Mutants of a minibinder against bacterial ribosomal protein uL24

The target is the bacterial large ribosomal subunit protein uL24.

Target sequence: MARVTRLKKGDTVVVVSGAERTSKKNRGHILKIDLAAGRAIVQGLNFAKKHQRQKKQDVQGGIIQIEAPIRISNLMLVCPKCGEPSRVGVRRVDGKRMRVCKKCDAEFV

Starting binder sequence: GPDYREGLKELVREVKELIKSSEDEDDRELLQQLLDAIKKVLKNKNASPDTLKMTYEVAVEVIEDIRAA

Modelled complex:
């Protein structure tokens, strides 16, 4: 089952791996999908420290935090209709591939 | 061990065939994005073994999902 085809930029997702980084916050929306790596950048999740070099003499460099990629297999869609984390199926409706929430059977793009 | 770089080259051929045979425009668009991603990884001669493996596994998942639907 191809999980990478079941998530899109803008989807709300939840991290379902139990040993993950931010225990207080585990939901966010996808900012970017890296198809080749099967990973996604999720807003507000999986921060990593990055050493940013000074760009100009007046701009201080330092350590910043930026969202690092998360494996898509560690994510679940939060269904836009029922609000539950769910597995996502696929169905063709009028020749269009539609995603289907396996908890409430809602169809969505 | 597995030669993921050679496997990806074989998948390039399979993805090209699927693009030709797929009647769904959204499927063709996804397959084209996959093709471009695979080619970019193959062009990077410094790609790590883990990157090659992950790209291969993702490509297989996409191909299987397209064929199943």
């Amino acid at each position: 089952m191809a999980r990478v085809t079941r998530l899109k930029k803008g989807d709300t997702v939840v991290v379902v791996s139990g040993a993950e980084r931010t225990s207080k916050k585990n939901r966010g929306h996808i900012l970017k999908i890296d198809l080749a790596a099967g990973r996604a950048i999720v807003q507000g999740l999986n921060f990593a420290k990055k050493h940013q070099r000074q760009k100009k003499q007046d701009v201080q460099g330092g350590i910043i935090q930026i969202e690092a990629p998360i494996r898509i297999s560690n994510l679940m869609l939060v269904c836009p209709k029922c609000g539950e984390p769910s597995r996502v199926g696929v169905r063709r409706v009028d020749g269009k591939r539609m995603r289907v929430c396996k908890k409430c059977d809602a169809e969505f793009v | 061990g597995p030669d993921y770089r050679e496997g990806l080259k074989e998948l390039v051929r399979e993805v090209k065939e699927l693009i030709k045979s797929s009647e769904d425009e959204d499927d063709r668009e996804l397959l084209q994005q996959l093709l471009d991603a695979i080619k970019k990884v193959l062009k990077n001669k410094n790609a790590s073994p883990d990157t090659l493996k992950m790209t291969y596994e993702v490509a297989v998942e996409v191909i299987e999902d397209i064929r199943a639907a």

All structures and binding effects here are computed predictions, and experiments might show otherwise.

1. V58I+D65Q sends computed binding far below that of the starting design, which serves as the reference. Both sites lie in binder helix 3. V58 only grazes the target, whereas D65 packs against and hydrogen-bonds to target T5 and forms salt bridges with target R6 and R97. The mutant cannot be placed reliably on the target. Removing a negative charge beside arginines is a plausible cause, although this mutant does not separate the two mutations.

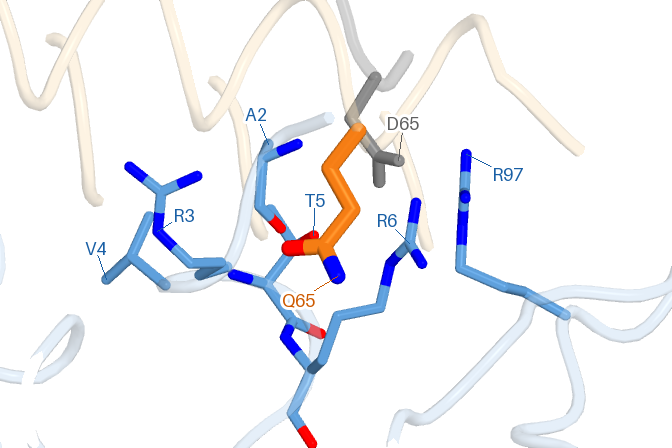
D65Q overlaid on the reference pose near target R3, T5, R6 and R97, with the old side chain gray, the new one orange and target residues blue. Each close-up shows one of several predicted models, with close polar atoms joined by dashes; the description keeps to bonds found in a majority of the models.

2. With A37V+M54T+V62A+D65N, computed binding goes down sharply. In the reference, binder A37 in helix 2 brushes target A36, while M54 and V62 in helix 3 rest on target A37 and T5, respectively. The mutant shortens those helix 3 side chains and neutralizes D65, and its bound position is uncertain. Lost packing and lost charge may both contribute.

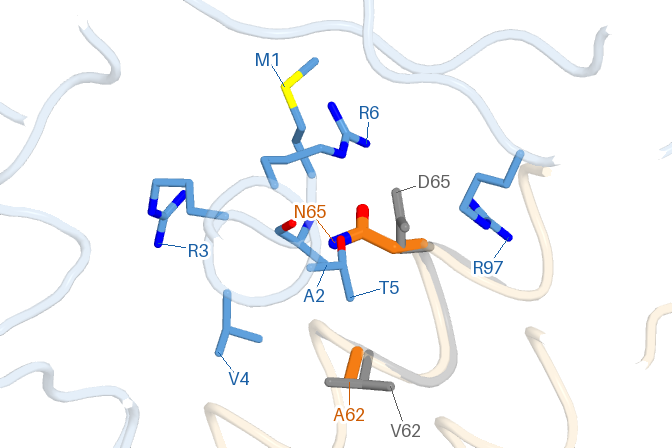
D65N and V62A overlaid on the reference pose, beside target T5, R6 and R97.

3. A37K alone brings computed binding down steeply. Binder A37 makes only marginal contact with target A36, yet the lysine mutant yields no dependable complex. A long, positive side chain may fit poorly beside this small nonpolar residue, or be repelled by the basic target surface.

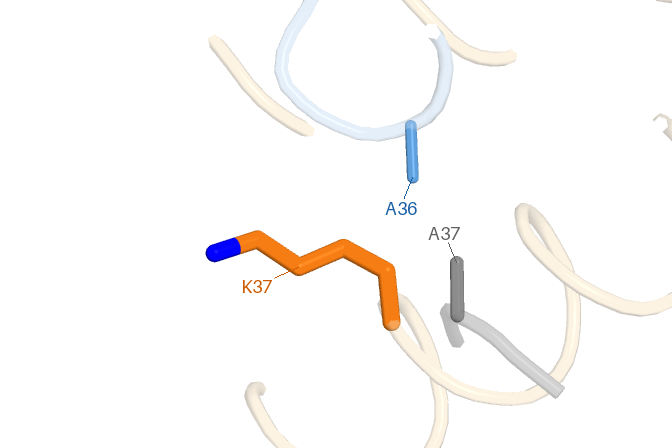
Binder mutation A37K next to target A36.

4. D24P+D27N+L30A+T55A causes a large drop in computed binding. In the reference, binder loop residue D24 pairs with target R92, and D27 in helix 2 pairs with R92 and R97. Binder L30 lies against target T5 and L35, and T55 in helix 3 packs against target A36 and hydrogen-bonds to its backbone. Charge, bulk and a hydroxyl disappear together, and without a trustworthy bound structure their effects cannot be told apart.

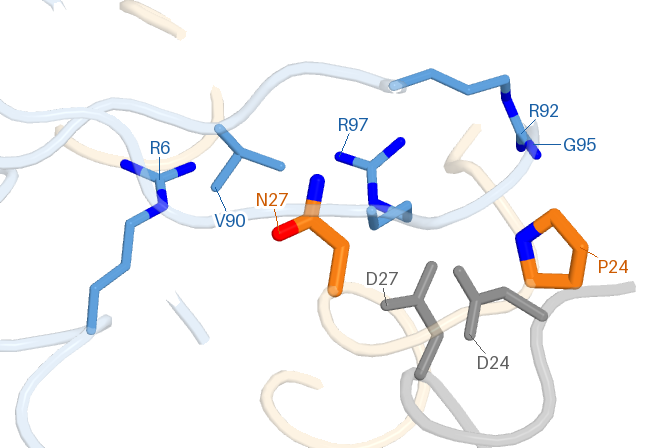
D24P and D27N with target R92, G95 and R97.

5. For Q33Y, computed binding goes down by a wide margin. Binder Q33, in helix 2, only skims target L35. An aromatic ring could in principle pack against a leucine, but the mutant has no well-defined binding mode. The faint original contact does not explain so large an effect.

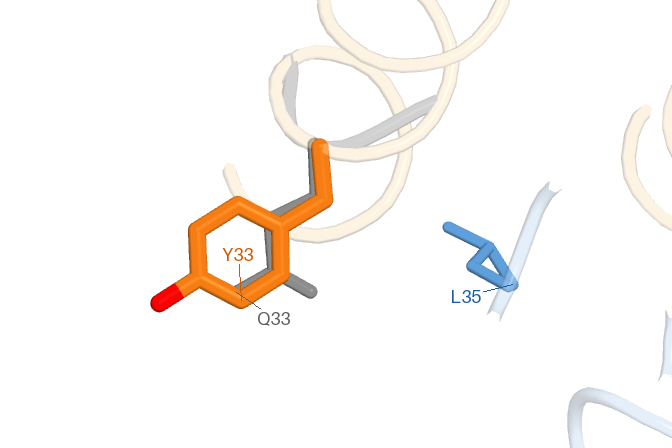
Q33Y overlaid on the reference pose, beside target L35.

6. L30V+M54Y+D65V+A69Y lowers computed binding greatly, so the starting design remains the reference. Valine cannot reproduce the salt bridges of binder D65, and the packing residues L30 and M54 change size. Binder A69, whose backbone hydrogen-bonds to target R92, acquires a bulky ring. The new contacts are too uncertain to read, though the recurring loss of D65 makes it a suspect.

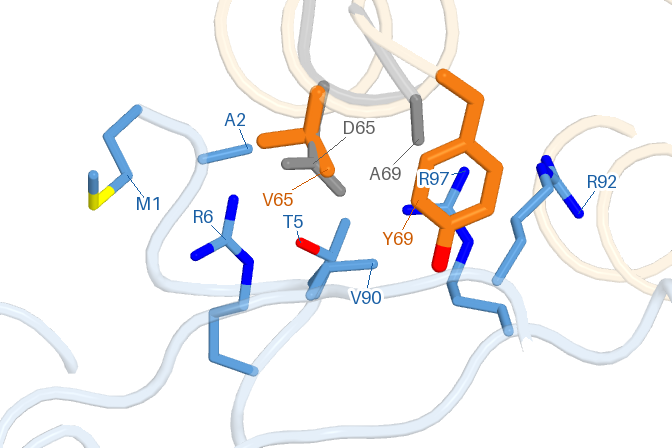
A69Y and D65V overlaid on the reference pose, near target T5, R6, R92 and R97.

7. A68I makes computed binding go up. In the binder's C-terminal loop, A68 has no lasting contact with the target, whereas I68 packs against target V90 and forms a backbone hydrogen bond with target R92, both strand residues. The larger hydrophobic side chain probably anchors the tail on this strand. Elsewhere, binder D24 switches its salt bridge from target R92 to K96, V58 settles against target L35, and E64 pairs with target R3. This mutant becomes the reference.

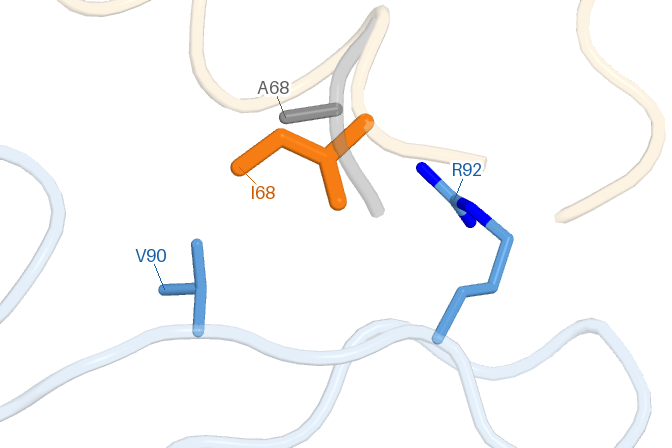
A68I with target V90 and R92, the earlier binder overlaid on the mutant's pose.

8. D24E+T51Q raises computed binding, and both mutations are carried forward. Binder D24 forms a salt bridge with target K96, while the longer E24 instead rests against G95 in the same target loop. In helix 3, Q51 just reaches target A36, where T51 has no persistent contact. Binder E61 also regains a salt bridge with target R3, and D65 loses its packing against target T5. Extra reach toward the target loops may help, but neither mutation can be credited alone.

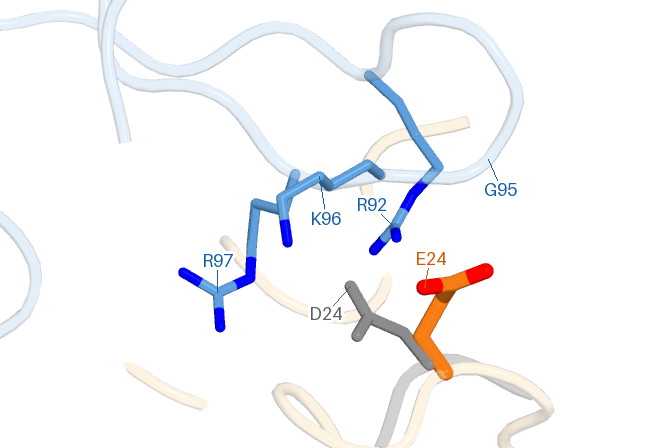
D24E beside target R92, G95, K96 and R97.

9. E61D+A69P leaves computed binding about the same, and the reference is kept. In helix 3, D61 preserves the packing and salt bridge that E61 makes with target R3, suggesting that either acid serves here. Proline at the binder's end, like alanine, hardly meets target R92. New packing between binder L34 and target L35 brings no evident benefit.

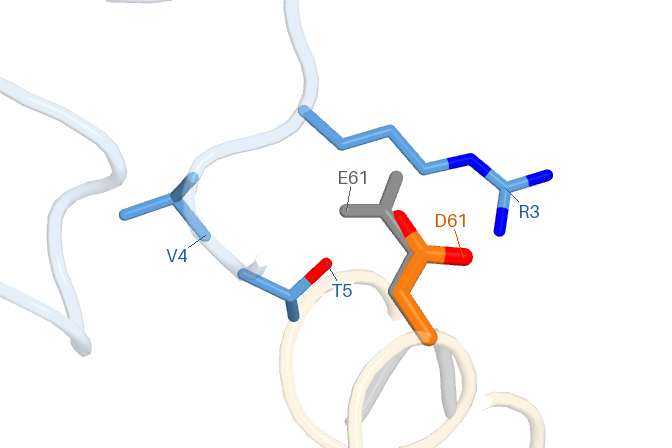
E61D with target R3, V4 and T5.

10. With D65Q on its own, computed binding goes down heavily. In the current reference, binder D65 forms salt bridges with target R3 and R6 and a hydrogen bond with T5. Q65 lies against T5 and hydrogen-bonds to R6, but its neutral amide cannot form ion pairs. The binder also loses the E64 bridge to target R3 and the I68 packing on target V90. Hydrogen bonding apparently cannot replace the carboxylate among these arginines.

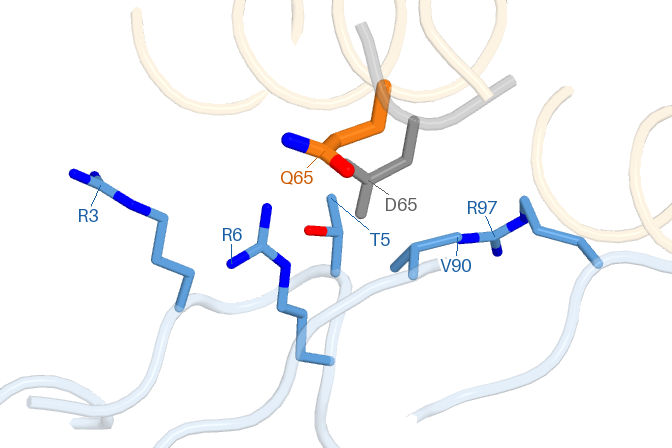
D65Q among target R3, T5, R6, V90 and R97.

11. E24Y takes computed binding far down. Binder E24 sits against target G95, whereas the tyrosine gives up that contact and only grazes target R92. Binder D26 and E64 lose their salt bridges to target K96 and R3, and V58 no longer packs against target V4, although D65 recovers its packing on T5. A flexible acid seems to suit this basic loop better than a neutral ring.

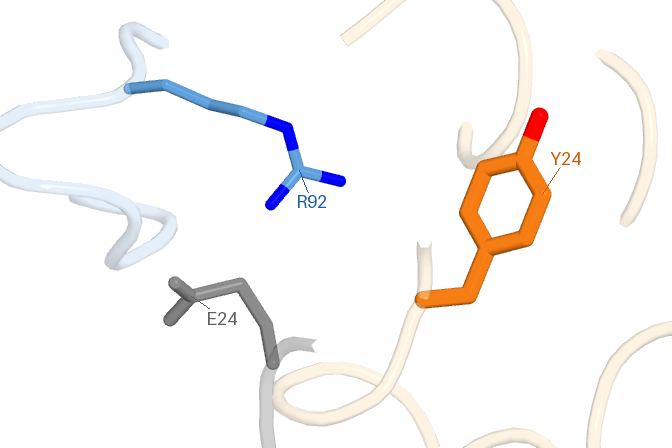
E24Y near target R92, the earlier binder overlaid on the mutant's pose.

12. D27E+V41F+E64Y+I68Q produces a steep fall in computed binding. The mutations lengthen the binder acid that pairs with target R92 and R97, enlarge a helix 2 residue at the edge of target A36, remove an acid facing target R3, and make the partner of target V90 polar. Any of these could be harmful, and no reliable complex emerges to distinguish them.

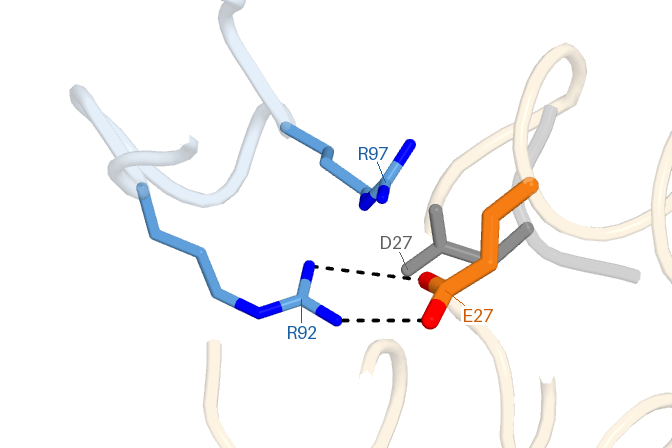
D27E with target R92 and R97.

13. For Q33V+T55Y, computed binding goes down severely. Binder Q33 has little contact with target L35, but T55 fits against target A36 and hydrogen-bonds to its backbone. Tyrosine carries its hydroxyl much farther out and may be too large for this close approach. That remains an inference, because the mutant's placement is uncertain and Q33V may also contribute.

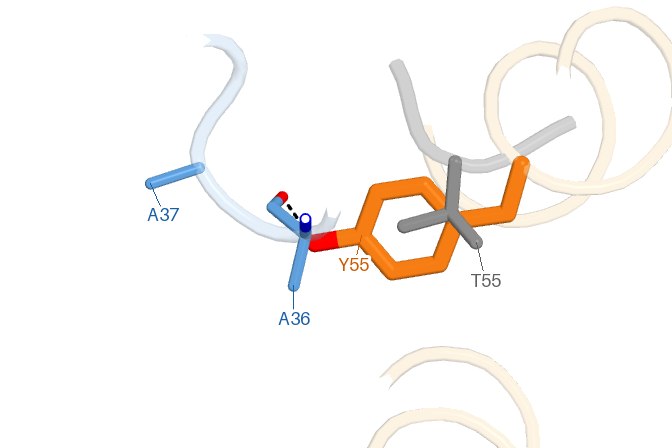
T55Y next to target A36 and A37.

14. With Q33D+V60A+E61D+V62I, computed binding goes up, and all four mutations enter the reference. The contacts change little: binder D33 still skims target L35, position 60 has no steady partner, D61 keeps the packing and salt bridge with target R3, and I62 rests on target T5 as V62 does. Isoleucine may fill that space better, and the added negative charge may suit a basic target, but the contacts do not identify the source of the gain.

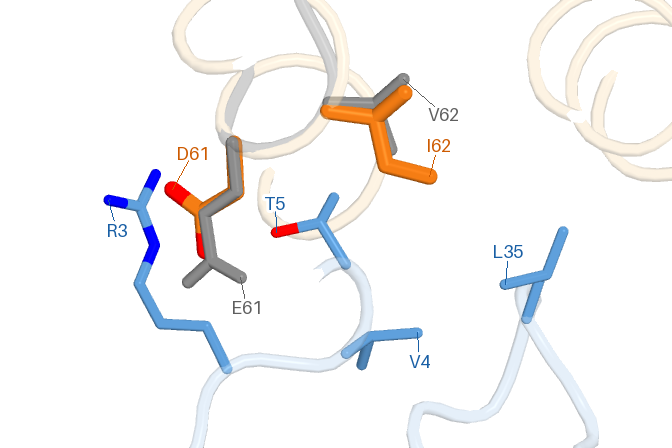
E61D and V62I with target R3, V4, T5 and L35.

15. D65Y drives computed binding sharply down. The tyrosine packs against target T5, V90 and R97, but forfeits the aspartate's salt bridges to R3 and R6 and its hydrogen bond to T5. Other contacts rearrange: binder E24 replaces D27 as the partner of target R92, and I62 replaces V58 against target V4. As with D65Q, added packing does not appear to compensate for the missing charge.

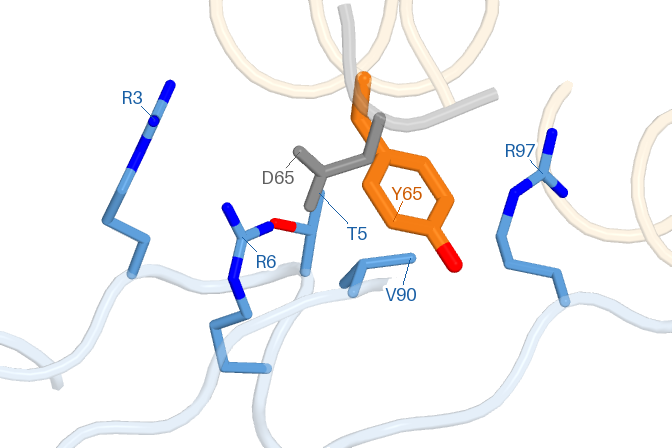
D65Y among target R3, T5, R6, V90 and R97.

16. After V58I+A69P, computed binding is essentially unchanged, and neither mutation is retained. Binder I58 lies against target V4 just as V58 does, and position 69 stays at the fringe of target R92. Packing against target A36 shifts from binder T55 to binder A37. The tolerance of V58I here suggests that D65Q is the main liability in mutant 1, although the backgrounds differ.

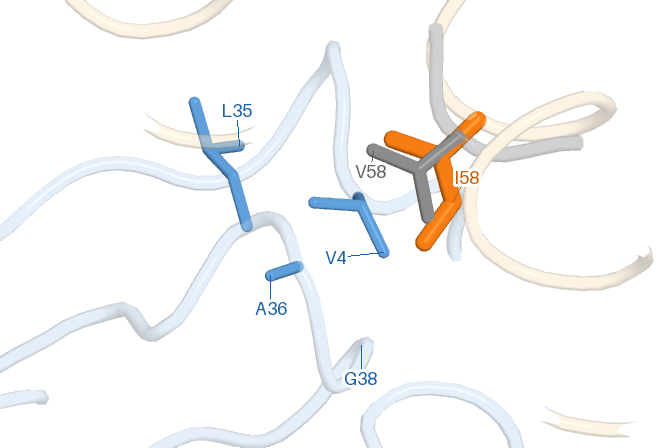
V58I with target V4, L35, A36 and G38.

17. L30Q+V41I+D61G+D65E makes computed binding go down drastically. In the reference, binder L30 and V41 only brush target R97 and A36. Glycine at position 61 removes a side chain paired with target R3 and may destabilize helix 3, while glutamate at 65 keeps the charge but extends its reach. The bound arrangement is unresolved, and this combination does not show whether D65E alone would be tolerated.

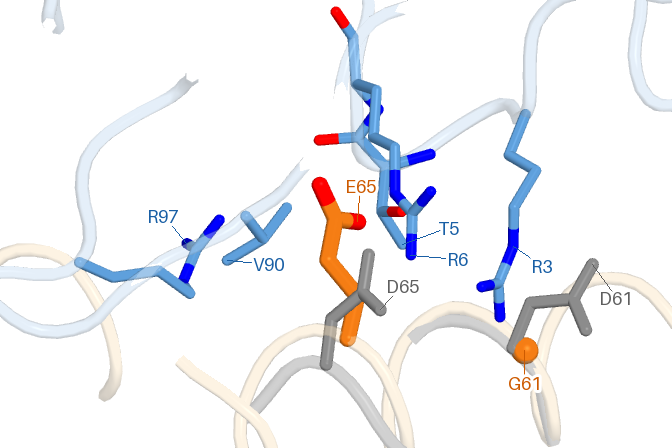
D65E and D61G overlaid on the reference pose, near target R3, T5, R6 and R97.

The best design overall is mutant 14, which carries D24E+Q33D+T51Q+V60A+E61D+V62I+A68I relative to the start. Its computed binding is far above that of the starting design, and its interface is predicted with confidence.

Final binder sequence: GPDYREGLKELVREVKELIKSSEEEDDRELLQDLLDAIKKVLKNKNASPDQLKMTYEVAADIIEDIRIA

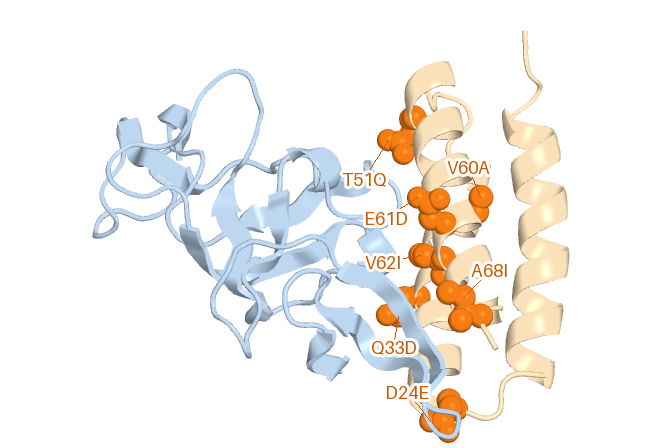
The final complex, with the target pale blue, the binder pale orange and side chains that differ from the start as orange spheres.

The predictions favor a binder that presents acidic side chains to the target's basic residues. The clearest requirement is binder D65, which pairs with target R3 and R6 and hydrogen-bonds to T5. An acid of either length at binder position 61 joins E64 at target R3, while D27 pairs with target R92 and R97. Binder E24 lies against target G95 and K96 and forms a salt bridge with the lysine.

Around these charges, the favored packing comes from moderately sized nonpolar side chains: binder M54 on target A37, valine or isoleucine at 58 on target V4, I62 on target T5, and I68 on target V90. Only A68I is shown to raise computed binding by itself. Binder Q51 and T55 supply hydrogen bonds to the backbone of target A36, and the backbones of binder I66 and I68 hold target R92.

The predictions disfavor neutral replacements for binder D65, even those that add packing, as well as tyrosine at binder position 24 or 33 and lysine at 37. Changes to binder D27, L30, M54 and T55 also accompany large losses in computed binding, but only in combinations, so the case for preserving each is less certain.